Editing a small binder for the toxin RelE

The target was RelE from Alphaproteobacteria, the toxin of a bacterial toxin-antitoxin pair. Its binding site combined a strand near the N-terminus, the helix after it, and one face of the C-terminal helix.

Target sequence: MAHQTVVETPEFLRRAADIGLTDKDREDLVSHLALNPEAGVSLGGGLRKVRMARQGGGKSGGYRVLHFFRAPDMPLFLLTVFAKNEKANLSRKEQADLIKLCDLIAQTYGGGK

Starting minibinder, 78 residues: SKQEELFKLAEAIVKTDAAGEKFKLDMQFLEVAKELTKEEMLEVAEEVGKSNSPKAYKIVQYYVNNSEPYVIYGPFSQ

This is the structural model for those sequences.
Amino acid sequence: MAHQTVVETPEFLRRAADIGLTDKDREDLVSHLALNPEAGVSLGGGLRKVRMARQGGGKSGGYRVLHFFRAPDMPLFLLTVFAKNEKANLSRKEQADLIKLCDLIAQTYGGGK
Amino acid sequence: SKQEELFKLAEAIVKTDAAGEKFKLDMQFLEVAKELTKEEMLEVAEEVGKSNSPKAYKIVQYYVNNSEPYVIYGPFSQ
Repeated sequence: MAHQTVVETPEFLRRAADIGLTDKDREDLVSHLALNPEAGVSLGGGLRKVRMARQGGGKSGGYRVLHFFRAPDMPLFLLTVFAKNEKANLSRKEQADLIKLCDLIAQTYGGGK
Repeated sequence: SKQEELFKLAEAIVKTDAAGEKFKLDMQFLEVAKELTKEEMLEVAEEVGKSNSPKAYKIVQYYVNNSEPYVIYGPFSQ
């Protein structure tokens, strides 16, 4: 069984560091999405939002990942992440911006390889 | 020069809020950075530090410390 290719974008990595995701948290996230690329809810344009729990004890809370997935022959891109307690939902502006990013990725990668 | 391009790109990334535009700038940065040595990248970081732009400095330091600005898991399509 092939795992989906997952790409961590620079913005995702910077945001993950800002909210304190550990290497283990990121490994768990990547493994989950590599096996379940359609996880979470679709926001249109290939943009999806998935909720994740953190490793470790206590009530550290979860986080929300915004990713792009359209087809198995393209990489899944981790676009950004925010902590559950940071905000409840994307603003309309943030969502529109991420959808534009999804279109850009599709255009850039859509030639196949 | 390519070092001057990277300096300008780092500053642009800091000033940009829109994720799509940031993504374009990050990819441009990566393309230029591929042609530089680690020592040349450190020179860019020093120049950014002199300009008193701590966020831009962090961006350049991130690329100096990572050979790729992102990580790929699983097989890439063949």

All structures and effects on binding here were computed, and none was measured in an experiment. Each step edited the current lead, the best design up to that point, and was compared with it.

With Gly20→Val, in its second helix, the binder was predicted to hold the target more avidly. Glycine had only grazed the target's Leu101 and Leu104, whereas valine packed against Lys100 and Leu101, probably covering greasy surface that glycine left open. This became the current lead.

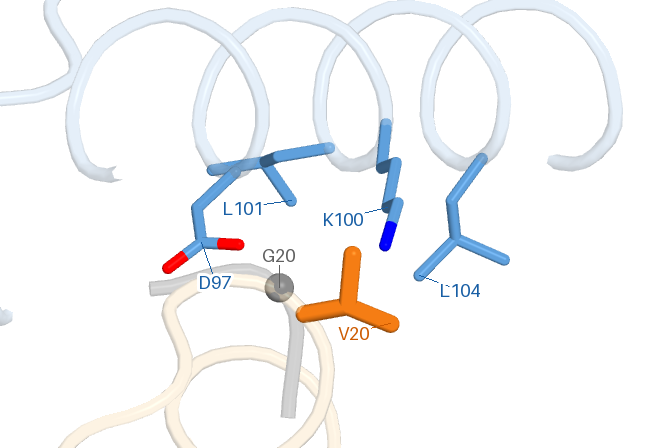
Gly20→Val, with the old residue in gray, the new in orange, and target Asp97, Lys100, Leu101 and Leu104 in blue. The close-ups each come from a single predicted structure, whose polar contacts are dashed; the text counts only contacts that most of the models share.

Under Lys22→Tyr, in the same helix, predicted affinity fell sharply. Lysine had formed a salt bridge with the target's Glu11, which a neutral tyrosine could not replace, and the variant had no reliable bound arrangement.

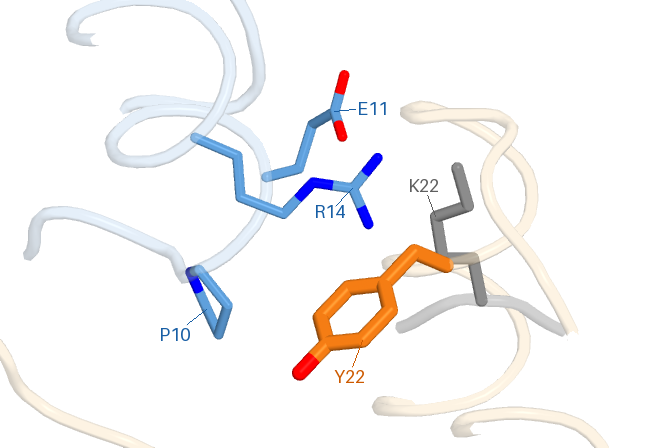
Lys22→Tyr beside target Pro10, Glu11 and Arg14.

Val71→Arg, in the binder's strand, seemed binding-neutral in the model. The backbone hydrogen bond to the target's Glu8 survived. Arginine added packing on Glu8 but came near the target's like-charged Arg26, so gain and cost may have cancelled. Valine stayed.

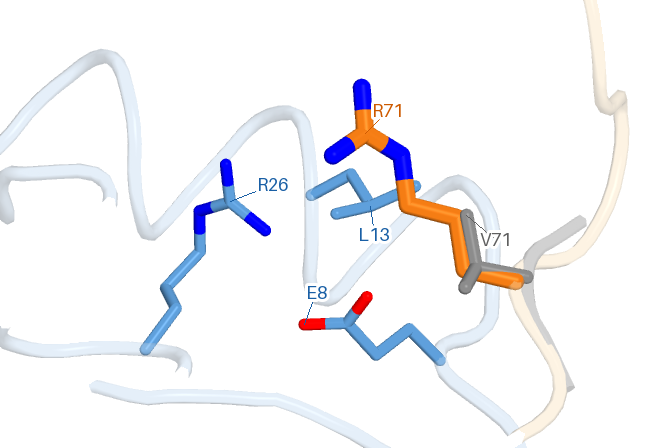
Val71→Arg with target Glu8, Leu13 and Arg26.

Predicted binding after Pro75→Asn was about the same. Both residues, in the binder's tail, only brushed the target around His3 and Thr5. The edit was not kept.

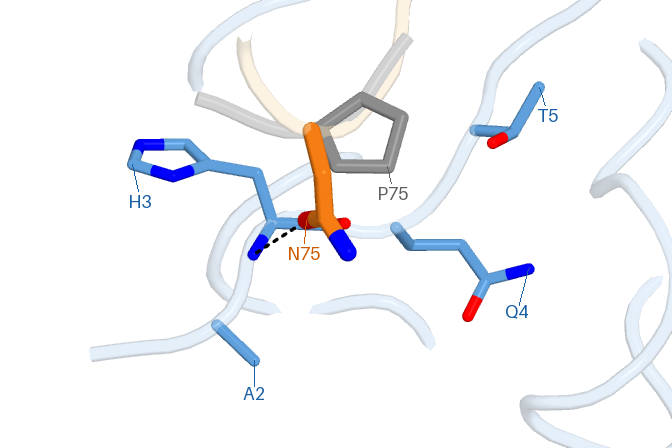
Pro75→Asn near target Ala2, His3, Gln4 and Thr5.

Phe23→His, in the second helix, left computed affinity roughly unchanged. Phenylalanine had rested on the target's Leu101, Leu104 and Ile105, while histidine kept only Leu101. A smaller flat ring apparently sufficed, though the current lead retained phenylalanine.

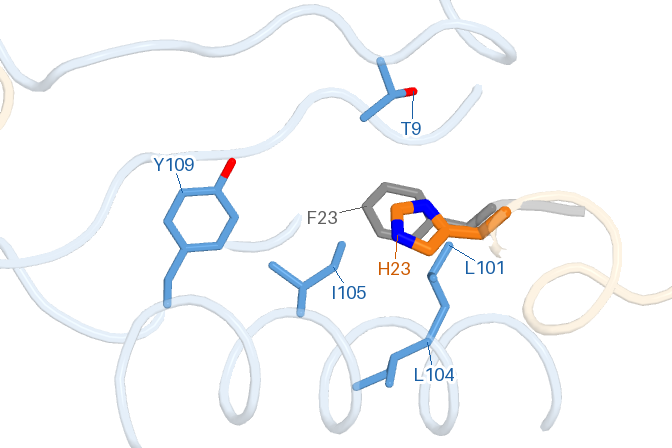
Phe23→His with target Leu101, Leu104 and Ile105.

With Asp26→Val, a turn further along, the binder was expected to bind far less avidly. Aspartate had lain against the target's Pro10 and formed a salt bridge with Arg14. Valine gave no dependable complex, plausibly because that charge pair was gone.

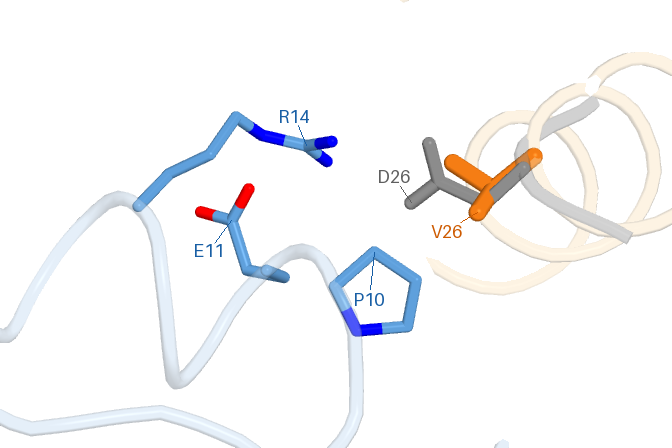
Asp26→Val laid onto the earlier design's pose, with target Pro10, Glu11 and Arg14.

Under Leu30→Met and Gly74→Leu together, modelled affinity held about steady. In the second helix, methionine skimmed the target's Pro10 just as leucine had. In the tail, the new leucine lost glycine's faint touch on target Thr5. Neither edit was retained.

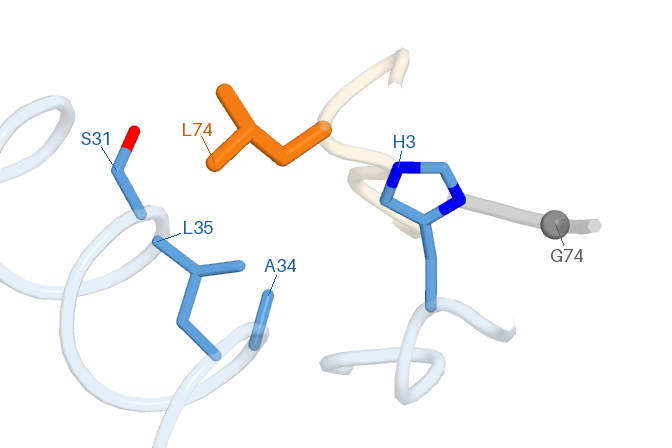
Gly74→Leu, with the old binder laid onto the new pose, near target His3, Ser31, Ala34 and Leu35.

Gln78→Asn appeared to make little difference to predicted binding and was set aside. This last residue of the binder had no lasting contact with the target in either form.

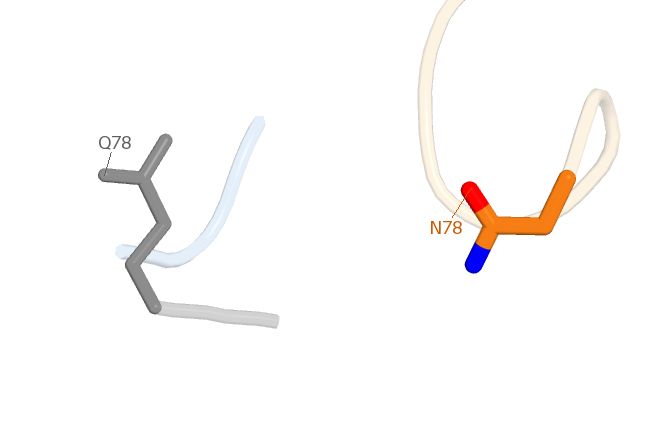
Gln78→Asn, with the old binder laid onto the new pose and no target residue close enough to draw.

Binding after Tyr70→Phe and Val71→Arg was computed to be much the same. In the loop before the binder's strand, tyrosine had been only lightly engaged, while phenylalanine settled onto the target's Val7, Thr9 and Pro10. Arginine kept the backbone bond and reached target Leu13, but again sat near Arg26, and the binder's Met27 came off Pro10. The pair was dropped.

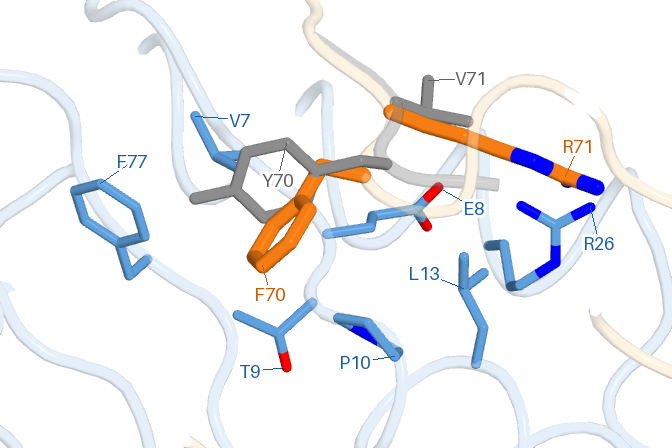
Tyr70→Phe and Val71→Arg among target Val7, Glu8, Thr9, Pro10, Leu13 and Arg26.

Together, Tyr62→Phe and Tyr70→Met raised predicted affinity. In the fourth helix, Tyr62 had packed only on the target's Leu13, whereas phenylalanine, lacking the hydroxyl, also met Pro10 and Arg14. The flexible Met70 fitted against target Val7, Pro10 and Phe77. Closer nonpolar packing around Pro10 was a likely cause, though neither edit could be credited alone. Both entered the current lead.

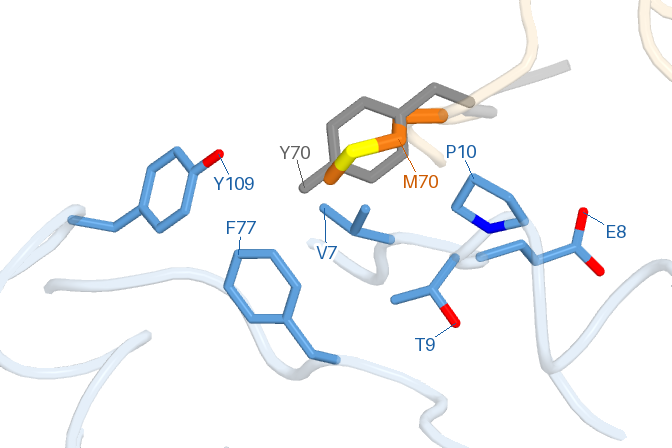
Tyr70→Met with target Val7, Pro10 and Phe77 among its neighbors.

With Ala18→Ser, the binder was predicted to bind much as before. Alanine, in the loop leading into the second helix, had scarcely reached the target's Asp97, and serine made no stable contact. Alanine remained.

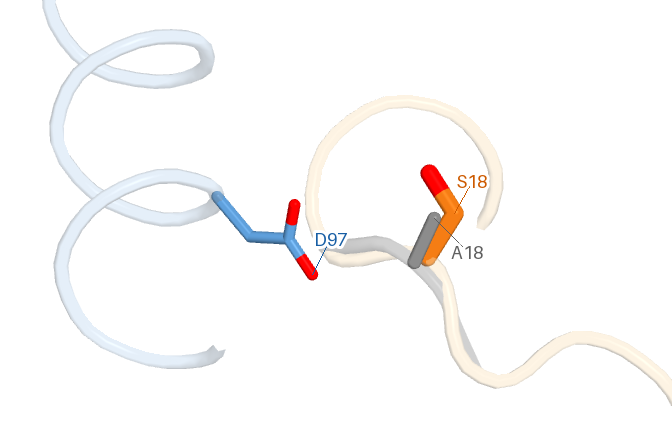
Ala18→Ser beside target Asp97.

Under Asp26→Tyr, computed affinity dropped steeply. A bulky neutral ring replaced the short acid that had paired with the target's Arg14, and, as with valine, no convincing binding mode emerged.

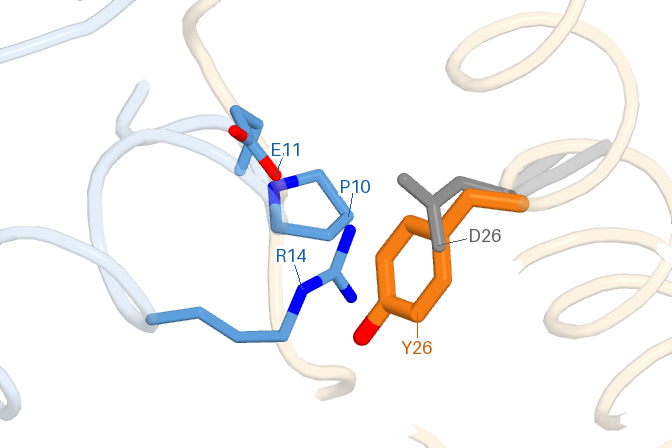
Asp26→Tyr laid onto the earlier design's pose, near target Pro10, Glu11 and Arg14.

Pro69→Gly seemed to help predicted binding greatly. Its own contacts did not explain this, since both residues merely grazed the target's Glu8, Thr9, Pro10 and Leu13. Elsewhere, binder Ile72 gained packing on target Val7, and binder Phe23 on target Ile105. Swapping rigid proline for flexible glycine may have let this loop and the following strand settle more comfortably. The variant became the current lead.

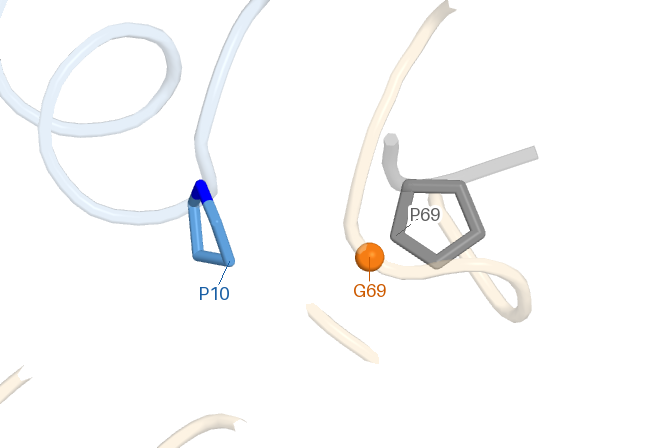
Pro69→Gly next to target Pro10.

Modelled binding after Lys22→Glu was far weaker. The salt bridge to the target's Glu11 gave way to two neighboring negative charges. Glutamate did pair with target Arg14, but the binder's Val20, Phe23 and Phe62 each lost some packing. Taken with the tyrosine result, this suggested a need for positive charge here.

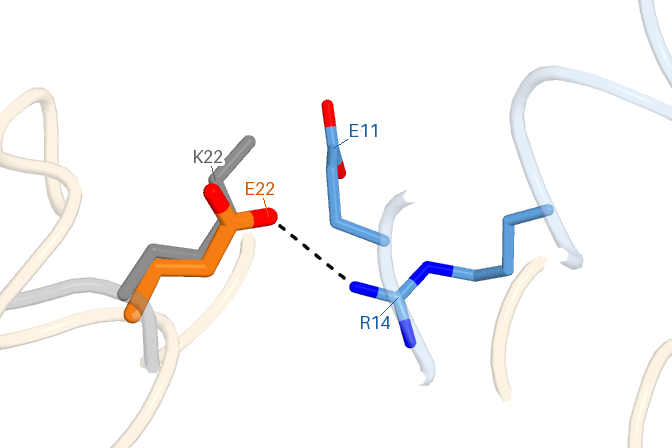
Lys22→Glu with target Glu11 and Arg14.

Ala18→Lys combined with Phe62→Gln lowered predicted affinity. Lysine leaned on the target's Asp97. Glutamine hydrogen-bonded to target Arg14 and the backbone of Pro10, but gave up the ring's packing on Pro10 and Leu13, and binder Met70 also lost contacts. The new polar bonds may not have repaid the lost nonpolar packing, although the two edits' effects could not be separated.

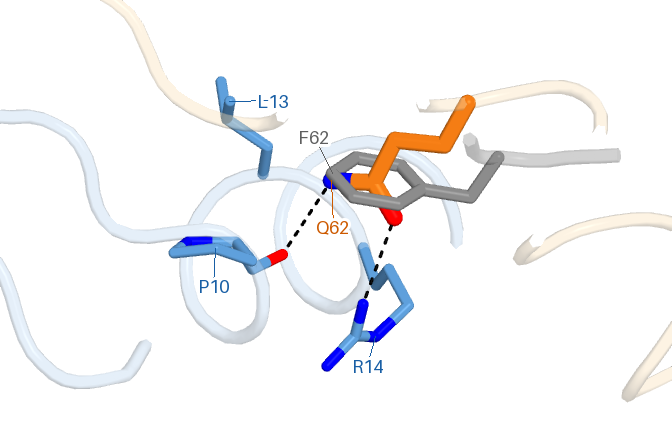
Phe62→Gln with target Pro10, Leu13 and Arg14.

With Leu30→Ile, the binder was expected to hold the target about as well as before. Leucine had no steady contact in the current lead, and isoleucine only just reached the target's Pro10. Leucine was kept.

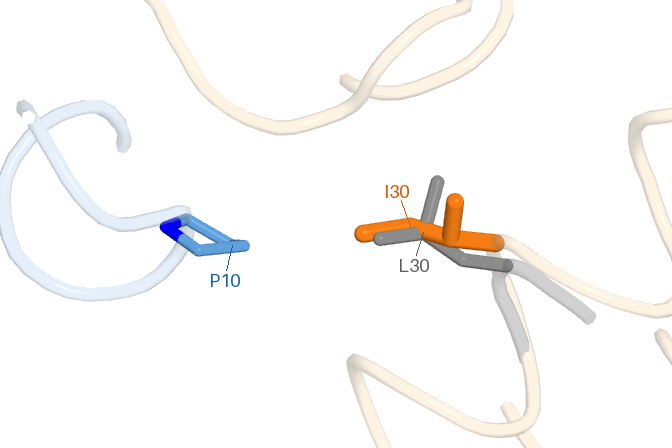
Leu30→Ile near target Pro10.

Under Asp26→Pro, predicted affinity went far down, and the binder could not be placed with confidence. Proline may have distorted the second helix, but what all three replacements shared was the loss of the charge facing target Arg14.

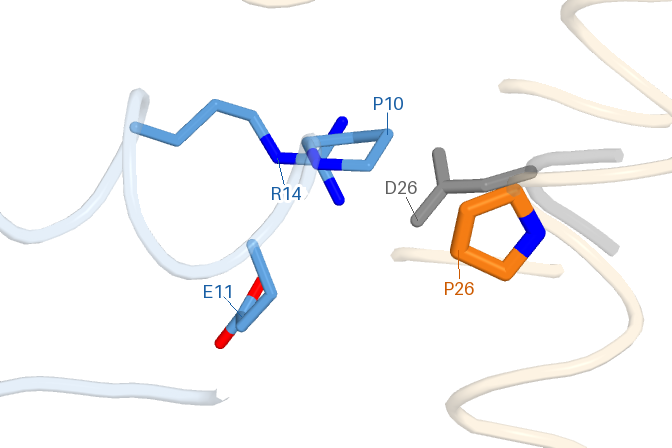
Asp26→Pro laid onto the earlier design's pose, beside target Pro10, Glu11 and Arg14.

Phe23→Leu seemed to hurt binding badly in the model. Phenylalanine had spanned the target's Leu101, Leu104 and Ile105, while leucine yielded no trustworthy complex. Since histidine had been tolerated, albeit in an earlier lead, ring shape may have mattered more than greasiness alone.

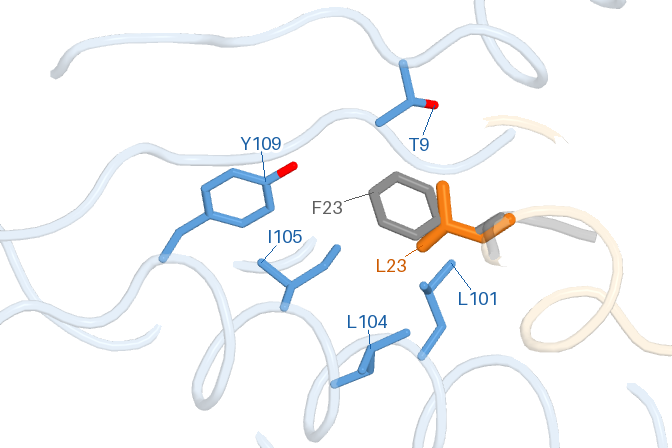
Phe23→Leu laid onto the earlier design's pose, with target Leu101, Leu104 and Ile105.

Binding after Tyr73→Gly was predicted to be much weaker. This strand residue had made a backbone hydrogen bond to the target's Val6, hydrogen-bonded to Glu8, and packed against Glu8 and Val30. Glycine held none of these, and the binder shifted on the target, suggesting that the side chain had helped keep the strands paired.

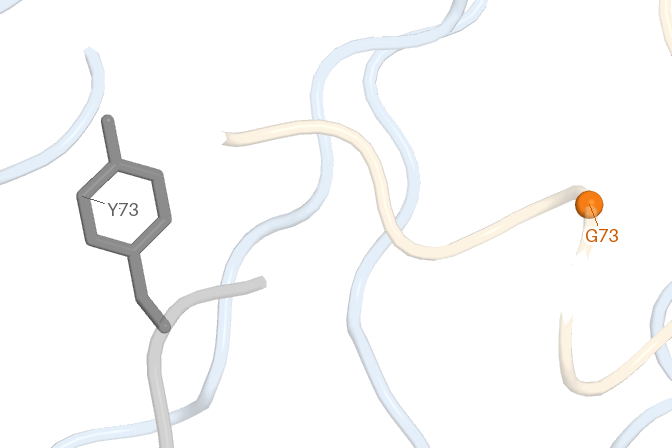
Tyr73→Gly, with the old binder laid onto the new pose and no target residue near enough to draw.

The best design overall carried Gly20→Val, Tyr62→Phe, Pro69→Gly and Tyr70→Met. It had a confidently modelled interface and was predicted to bind far better than the start.

Final sequence: SKQEELFKLAEAIVKTDAAVEKFKLDMQFLEVAKELTKEEMLEVAEEVGKSNSPKAYKIVQFYVNNSEGMVIYGPFSQ

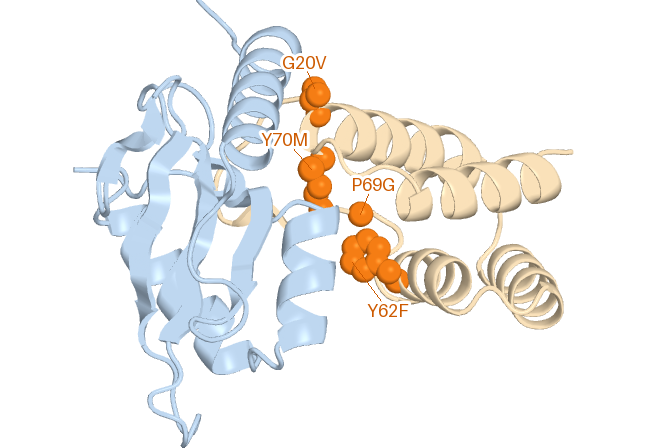
The final complex, with the target in pale blue, the binder in pale orange, and side chains that differ from the start as orange spheres.

The predictions favored a binder whose second helix combined packing with matched charges: valine at 20 and a flat ring at 23 against the target's C-terminal helix, a positive Lys22 facing target Glu11, and a negative Asp26 facing target Arg14. Around the target's Pro10, they preferred nonpolar Phe62 and Met70, introduced as a pair, and a flexible glycine at 69. The binder's strand paired through the backbones of 71 and 73 with target Glu8 and Val6, with tyrosine at 73 as a likely anchor.

The predictions argued against removing either charge, reversing the one at 22, or placing leucine at 23, proline at 69 or glycine at 73. Less certainly, they disfavored glutamine at 62. The substitutions tried at the binder's fringe positions 30, 74, 75 and 78 made little predicted difference.